A phenylalanine on a loop was the landmark of this site on the target, a luciferase domain-containing protein from the Terrabacteria group. Every structure here was predicted, and every verdict on binding was computed from those models rather than measured.

Target sequence: MDSNGTLADVLLAWEGVTSRPHRFGGIEFRVAGKEIGHLHGDRLFDAPLPRAERDAWIAAGKAEPHHIYPDSGWVSVYLRTKEDEAHAAEIARANYERLRARGMEA

Starting design, an 87-residue helical minibinder: MAYSEEEQNAIMEEVLRAAVEAMRARGISPREAVADVDPDNTSEQEWDDIGASLIYLAGLYNLAKAFFEIMKSPENRRKLLEYLRAQ

Co-folded model of the target and the binder:
């Protein structure tokens, strides 16, 4: 079995994206010194979002409220299917572009 | 706060003890995991992630709401760091 690289490989291919071990286990992805999101193994992707964006992704059915703290600014995507992975990648892309744009404003 | 100081301490101990046990089973050092946390320079989103991760490791989902409320306190955040750093 090859490494779990479909979602991670997608994110790491984006210019400026790096990864590091996430606190308490898993893999965290970053751009411009800020977190895009992190993986708990290959089953769950968590991403920090502004609340309006959080609410929009949840309403679109592409993410769920955070798996532990549903009232937080985090969303969860359970990675059960290729479609779930695509949703996680869409959310990660939105974070990436927002964080890159803020980093370029200087 | 709905919880007395004694109740807060008991909930924290139960969650943290179970989370440390899970961390050790996975080869994760509790001390190293929080070594760089500065409680005065850590965002609310990062604190939420720390608390959620500990509940996830502990498997004590019935305590998640209480733990979330308790961890809003700077004093409880400091106690959490002291506990994990002593492990």

That phenylalanine, target Phe24, was surrounded by binder Met23, Ala33, Val34, Ile50, Ser53, Leu54, Leu57 and Leu84. Next to it, target Arg23 formed salt bridges with binder Asp36 and Glu46. The binder's third helix crossed target strands bearing His22, His38 and Trp74 and, with the fourth helix, covered a target loop carrying His67, Ile68 and Tyr69.

The first step changed binder aspartates 48 and 49 to glutamate, and predicted affinity was lower. Asp48 had rested against target Tyr69, while Asp49 had hydrogen-bonded to target His22 and His38 and touched Trp74. With charge preserved, the extra length may have been the problem, though the variant could not be placed reliably. The starting sequence remained the working design.

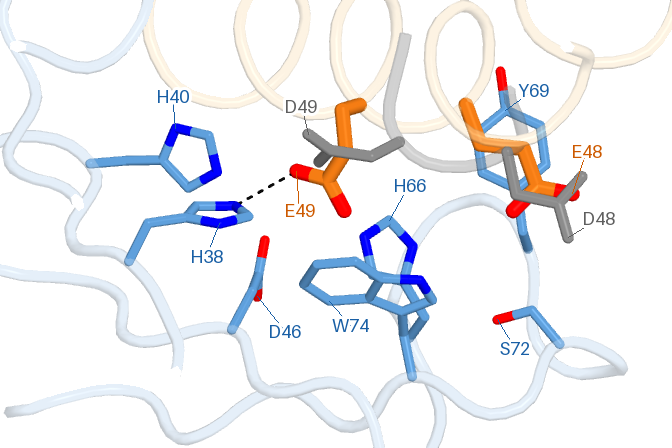
Aspartates 48 and 49 to glutamate, with old side chains gray, new ones orange, and target residues including His38, Tyr69 and Trp74 blue. Here and below, any dashes link polar atoms that lie close in one sampled model; only those that persist from model to model count as bonds in the text.

Changing glutamine 45 to methionine and leucine 84 to aspartate made predicted affinity far lower. The backbone of Gln45 had hydrogen-bonded to target Trp74, and Leu84, in the fifth helix, had helped enclose target Phe24. No dependable complex emerged, but burying a carboxylate beside that ring was plausibly costly. Both edits were dropped.

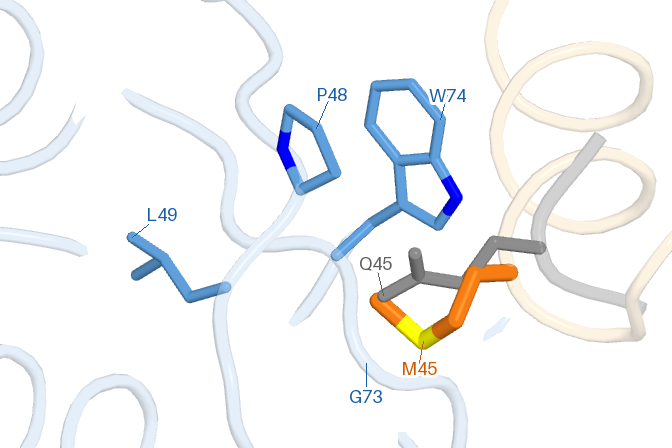
Glutamine 45 to methionine, overlaid on the earlier pose near target Pro48, Leu49 and Trp74.

Valine 34 to alanine, with alanine 64 to valine, gave lower predicted affinity and was set aside. The former trimmed a second-helix contact with target Phe24, and the latter added a branched side chain where the fourth helix grazed target Ile68 and Tyr69. Either could have hurt, and the resulting arrangement was uncertain.

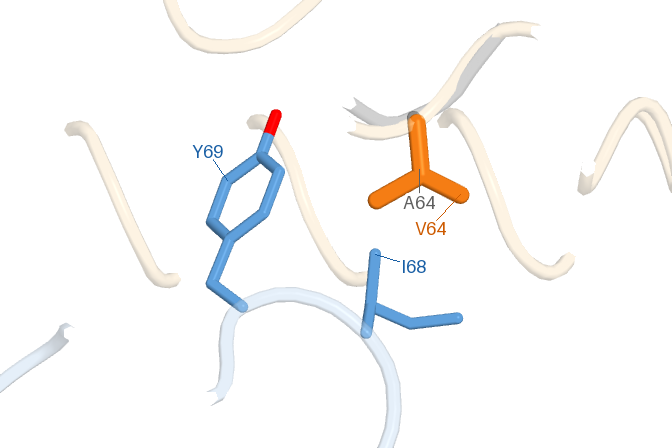
Alanine 64 to valine, overlaid on the earlier pose beside target Ile68 and Tyr69.

Next came glycine 51 to alanine and phenylalanine 68 to tyrosine, for which predicted affinity was lower. Binder Phe68 had leaned on target Tyr69, which Gly51 only brushed. There may have been little room for an added methyl or hydroxyl, but the model was too uncertain to tell. Neither edit was kept.

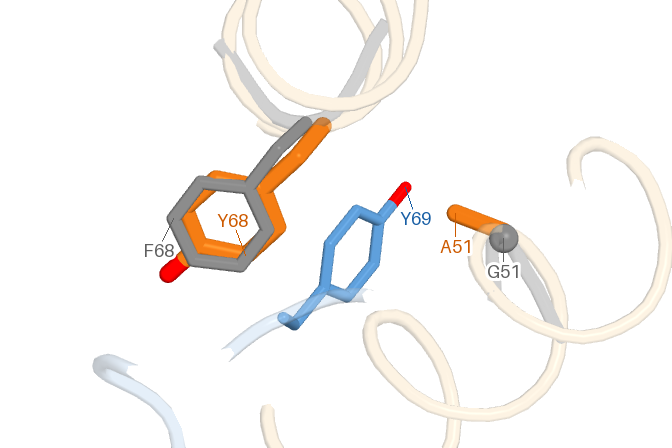
Glycine 51 to alanine and phenylalanine 68 to tyrosine, overlaid on the earlier pose by target Tyr69.

With methionine 23 to tryptophan and tyrosine 56 to threonine, predicted affinity came out far lower, and the pair was discarded. Met23, in the first helix, had touched target Phe24, and Tyr56 had covered target His67. Crowding at one contact or lost coverage at the other might explain it, although the new contacts were unresolved.

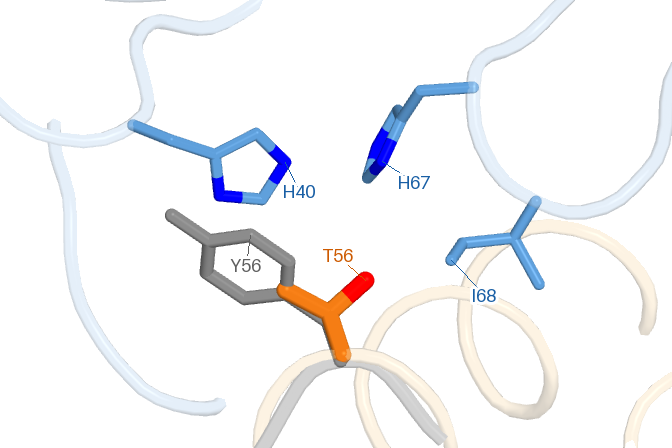
Tyrosine 56 to threonine, overlaid on the earlier pose near target His40, His67 and Ile68.

Leucine 57 to phenylalanine and tyrosine 61 to arginine lowered predicted affinity, leaving the working design unchanged. The original side chains had lain against target Phe24 and Ile68, respectively. A bulkier ring or a new charge could have disturbed this nonpolar packing, but there was no trustworthy pose to check.

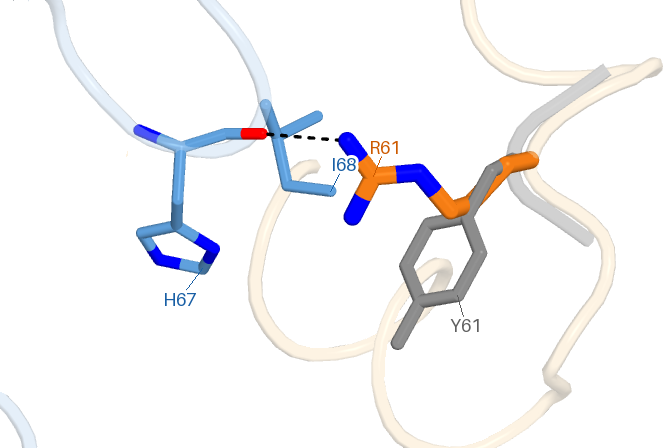
Tyrosine 61 to arginine, with target His67 and Ile68.

The step pairing alanine 33 to methionine with valine 37 to tryptophan had far lower predicted affinity and was not retained. Ala33 had fitted against target Phe24 while its backbone hydrogen-bonded to target Arg23, which binder loop residue Val37 scarcely reached. The variant found no convincing position, perhaps because larger side chains blocked that close approach.

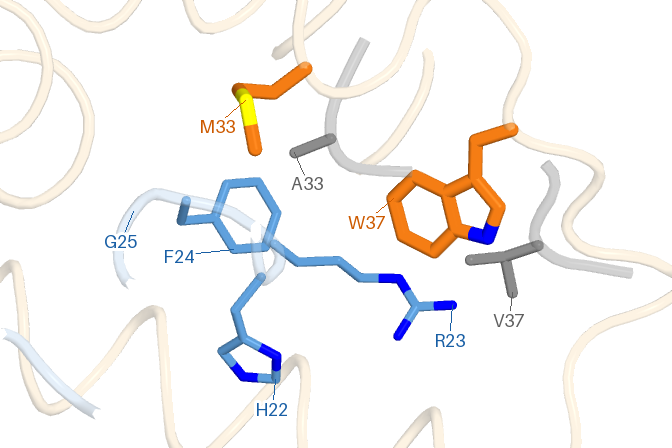
Alanine 33 to methionine and valine 37 to tryptophan, beside target Arg23 and Phe24.

Tyrosine 56 to phenylalanine, with tyrosine 61 to lysine, gave higher predicted affinity. Where Tyr56 had touched target His67, Phe56 also reached His40 and Ile68. Lys61 preserved the contact with target Ile68 and added a hydrogen bond to the His67 backbone. Broader packing or the new bond may have helped, even though binder Asp49 now sat near the like charge of target Glu35. Both edits entered the working design.

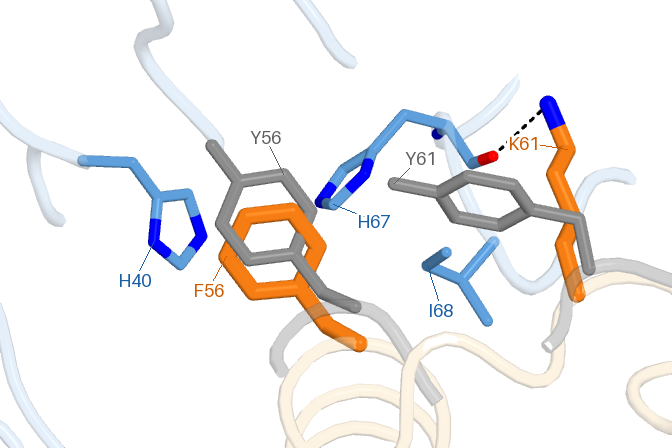
Tyrosine 56 to phenylalanine and tyrosine 61 to lysine, with target His40, His67 and Ile68.

After isoleucine 55 to lysine and phenylalanine 67 to glycine, predicted affinity was far lower than the new working design's. Ile55 had made a hydrophobic contact with target Ile68, a poor partner for a charge. Binder Phe67 had only skimmed target Tyr69, though glycine could have loosened the fourth helix. The binding mode was unclear, and neither edit survived.

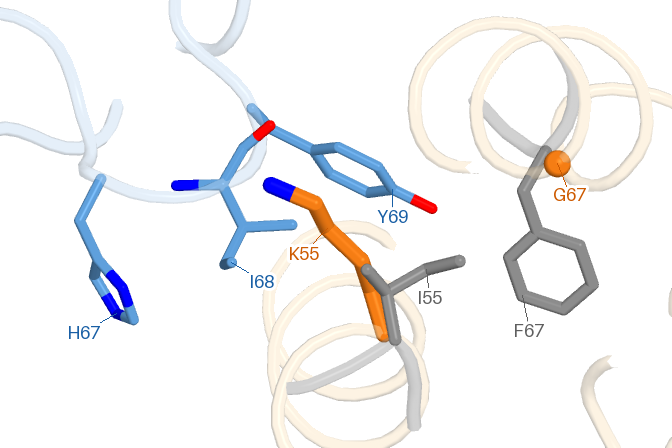
Isoleucine 55 to lysine and phenylalanine 67 to glycine, overlaid on the earlier pose near target Ile68 and Tyr69.

Alanine 52 to isoleucine and phenylalanine 56 to proline sent predicted affinity far lower and were rejected. Ala52 had nestled against target Ile68 and Tyr69, close to the patch under Phe56. The complex was poorly defined, but isoleucine may have been too large, and proline both removed a ring and risked kinking the third helix.

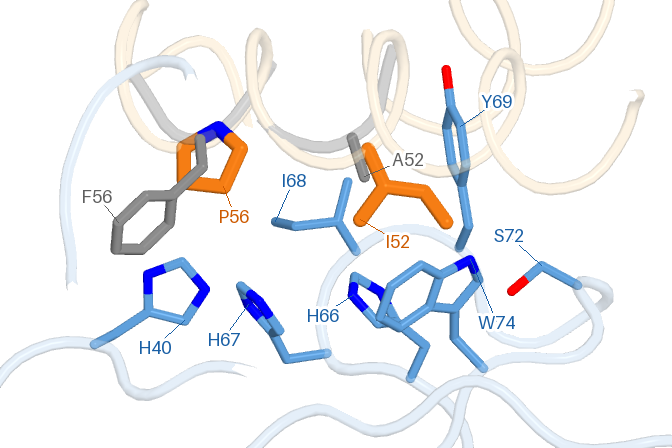
Alanine 52 to isoleucine and phenylalanine 56 to proline, overlaid on the earlier pose by target His40, His67, Ile68 and Tyr69.

Changing aspartate 36 to valine and alanine 64 to leucine also left predicted affinity far lower. Valine could not replace the salt bridge to target Arg23, and leucine may have crowded target Ile68 and Tyr69. The pair yielded no reliable geometry and went no further.

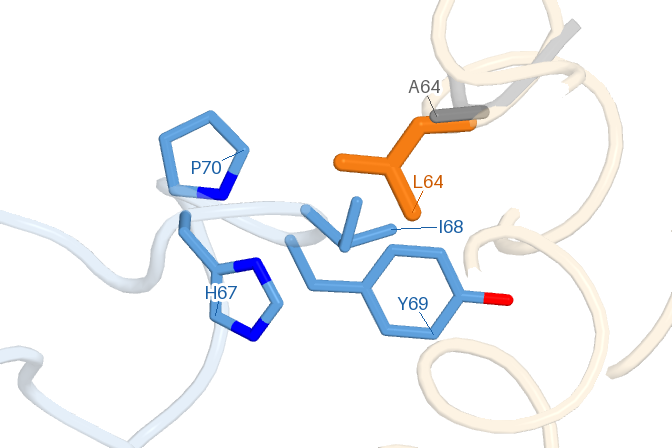
Alanine 64 to leucine, overlaid on the earlier pose beside target Ile68 and Tyr69.

For phenylalanine 68 to histidine and methionine 71 to glutamate, predicted affinity was higher. Binder His68 still lay against target Tyr69, and Glu71 hydrogen-bonded to that tyrosine, whereas methionine had made no consistent contact. A ring and a polar partner plausibly suited tyrosine's mixed character. These fourth-helix edits were carried forward together, their separate effects unknown.

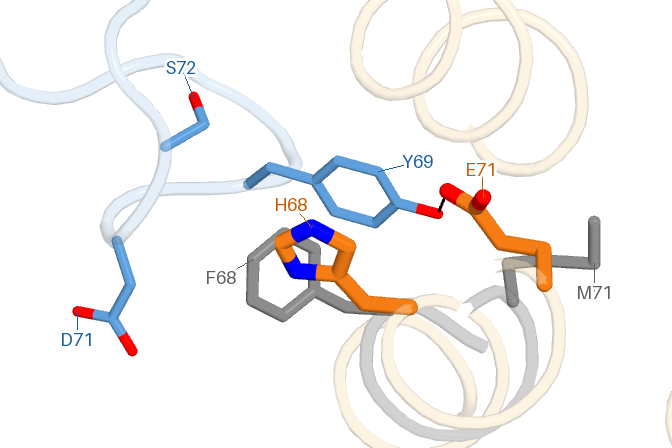
Phenylalanine 68 to histidine and methionine 71 to glutamate, with target Tyr69, Asp71 and Ser72.

Leucine 57 to tyrosine and lysine 61 to aspartate produced lower predicted affinity and were not adopted. Tyr57 stayed against target Phe24 and hydrogen-bonded to its backbone, but binder Val34 and Leu54 lost contact with that residue. The short Asp61 gave up the bond to target His67 and hardly reached Ile68. The losses apparently outweighed the gain.

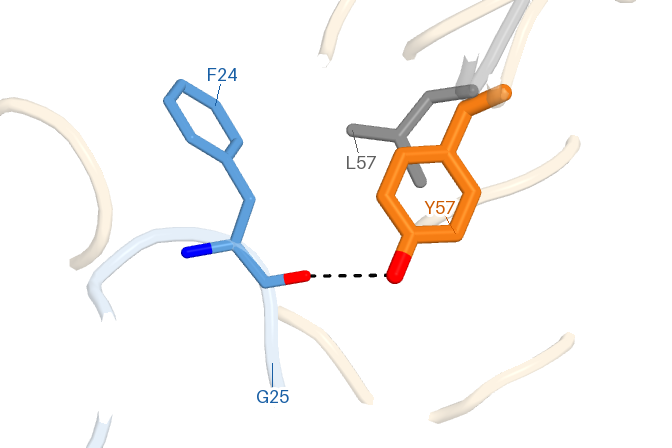
Leucine 57 to tyrosine, beside target Phe24 and Gly25.

With aspartate 49 to glutamine and histidine 68 to valine, predicted affinity was far lower, so the working design stood. Asp49 had hydrogen-bonded to target His22 and touched Trp74, while binder His68 had met target Tyr69. Losing the short acid or the ring may have mattered, but the variant's placement was doubtful.

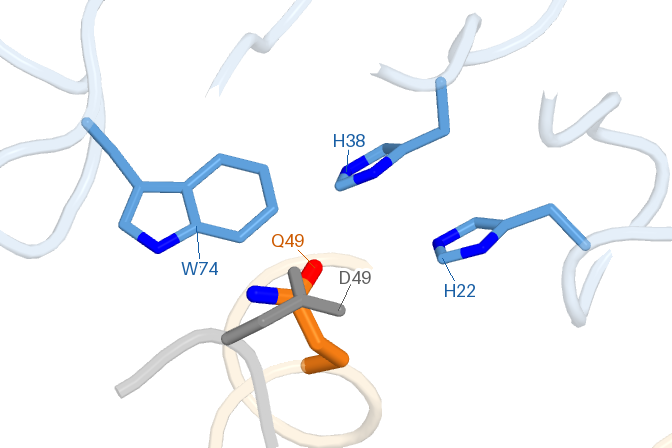
Aspartate 49 to glutamine, with target His22, His38 and Trp74.

Aspartate 48 to glutamate, this time with aspartate 49 to asparagine, gave far lower predicted affinity and was dropped. Asn49 kept the contacts with target His22 and Trp74 and removed a repulsion with Glu35, but binder Glu46 now approached that acid. Glu48 held target Tyr69 but lost Ser72, binder Lys61 left target Ile68, and binder Ile28 and Ile50 gained contacts with target Phe24 and Arg23, respectively. These mixed shifts did not explain so large a fall.

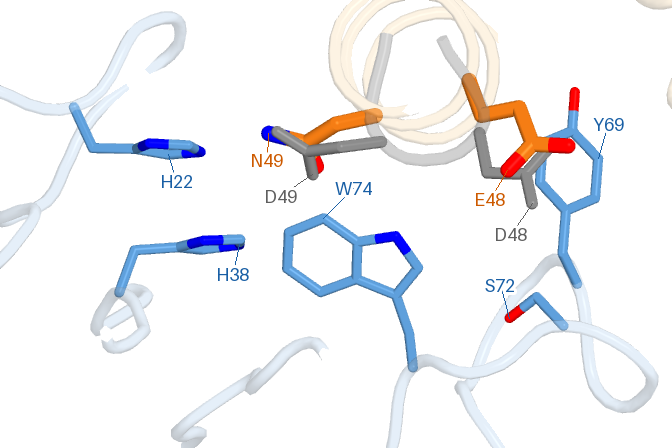
Aspartate 48 to glutamate and aspartate 49 to asparagine, near target His22, Tyr69, Ser72 and Trp74.

Proline 39 to glutamate and lysine 61 to glutamate left predicted affinity essentially unchanged, and neither was taken up. Loop position 39 made no lasting target contact in either form. Glu61 touched target Ile68 without bonding to the His67 backbone, suggesting that this bond was dispensable.

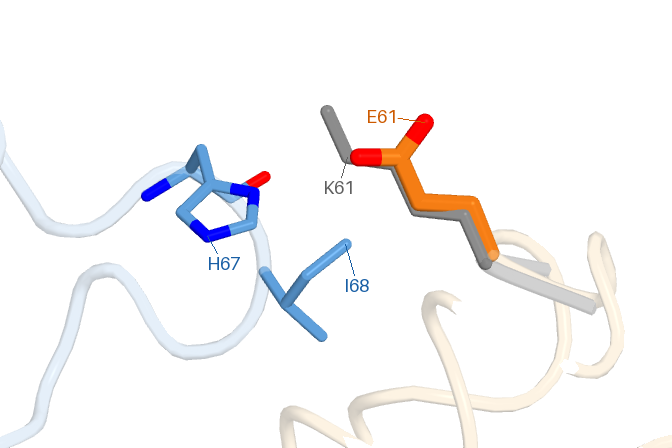
Lysine 61 to glutamate, with target His67 and Ile68.

Alanine 33 to glutamate and glutamate 71 to phenylalanine made predicted affinity far lower and were discarded. Glu33 added a hydrogen bond to the backbone of target Phe24, and some packing was gained elsewhere. However, Phe71 lost the bond to target Tyr69, binder Gln45 lost bonds to target Leu49 and Trp74, and binder Asp48 left target Ser72. That side of the interface seemed to have loosened.

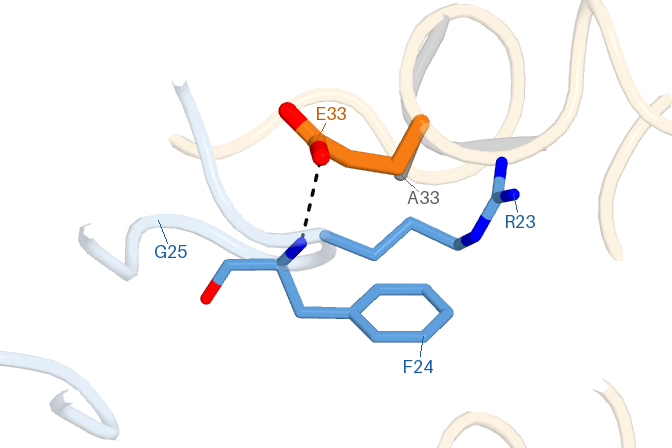
Alanine 33 to glutamate near target Arg23, Phe24 and Gly25, with the old binder overlaid on the new pose.

Serine 53 to glutamate and isoleucine 55 to valine brought higher predicted affinity and joined the working design. Glu53 still touched target Phe24 but also hydrogen-bonded to target His38 and His40, despite the nearby negative charge of target Asp46. Val55 maintained the contact with target Ile68, and binder Phe56 renewed its packing against target His40. Glutamate's longer reach was a plausible cause, though neither edit was tested alone.

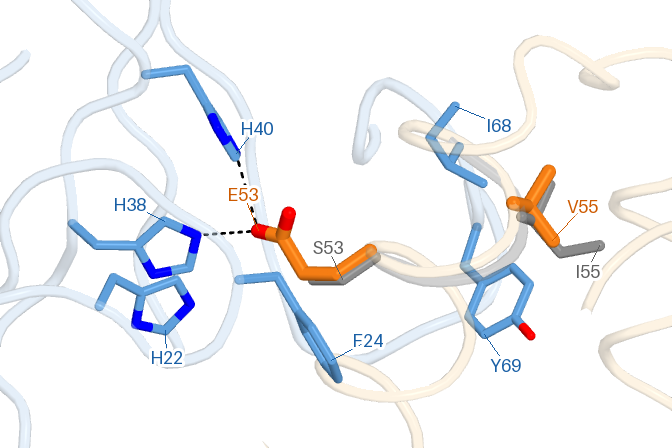
Serine 53 to glutamate and isoleucine 55 to valine, with target Phe24, His38, His40 and Ile68.

That design was the best overall, with far higher predicted affinity than the start. It carried Glu53, Val55, Phe56, Lys61, His68 and Glu71.

Final sequence: MAYSEEEQNAIMEEVLRAAVEAMRARGISPREAVADVDPDNTSEQEWDDIGAELVFLAGLKNLAKAFHEIEKSPENRRKLLEYLRAQ

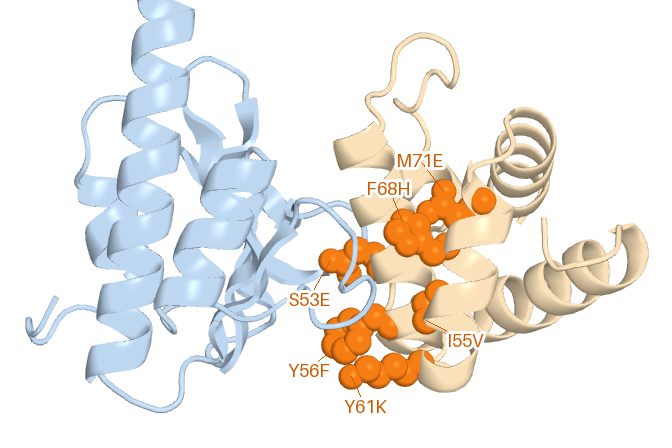
The final complex, with the target pale blue, the binder pale orange and side chains that differ from the start as orange spheres.

For this target, the predictions favored a nonpolar cup around Phe24, built from binder Met23, Ala33, Val34, Ile50, Leu54 and Leu57, with acids at binder positions 36 and 46 facing target Arg23. Over the strands, they favored binder Gln45 against target Trp74, a short aspartate at 49 for target His22, and a longer glutamate at 53 for target His38 and His40. The target's His67 and Ile68 were best served by small binder residues at 52 and 64, valine at 55, phenylalanine at 56 and a flexible chain such as lysine at 61. Target Tyr69 suited histidine at binder position 68 together with glutamate at 71.

Because the edits came in pairs, each warning remained an inference. The predictions disfavored enlarging binder positions 33, 52, 57 or 64, replacing Asp36 or Asp49, putting charge at the hydrophobic positions 55 or 84, and introducing proline or glycine into the contacting helices.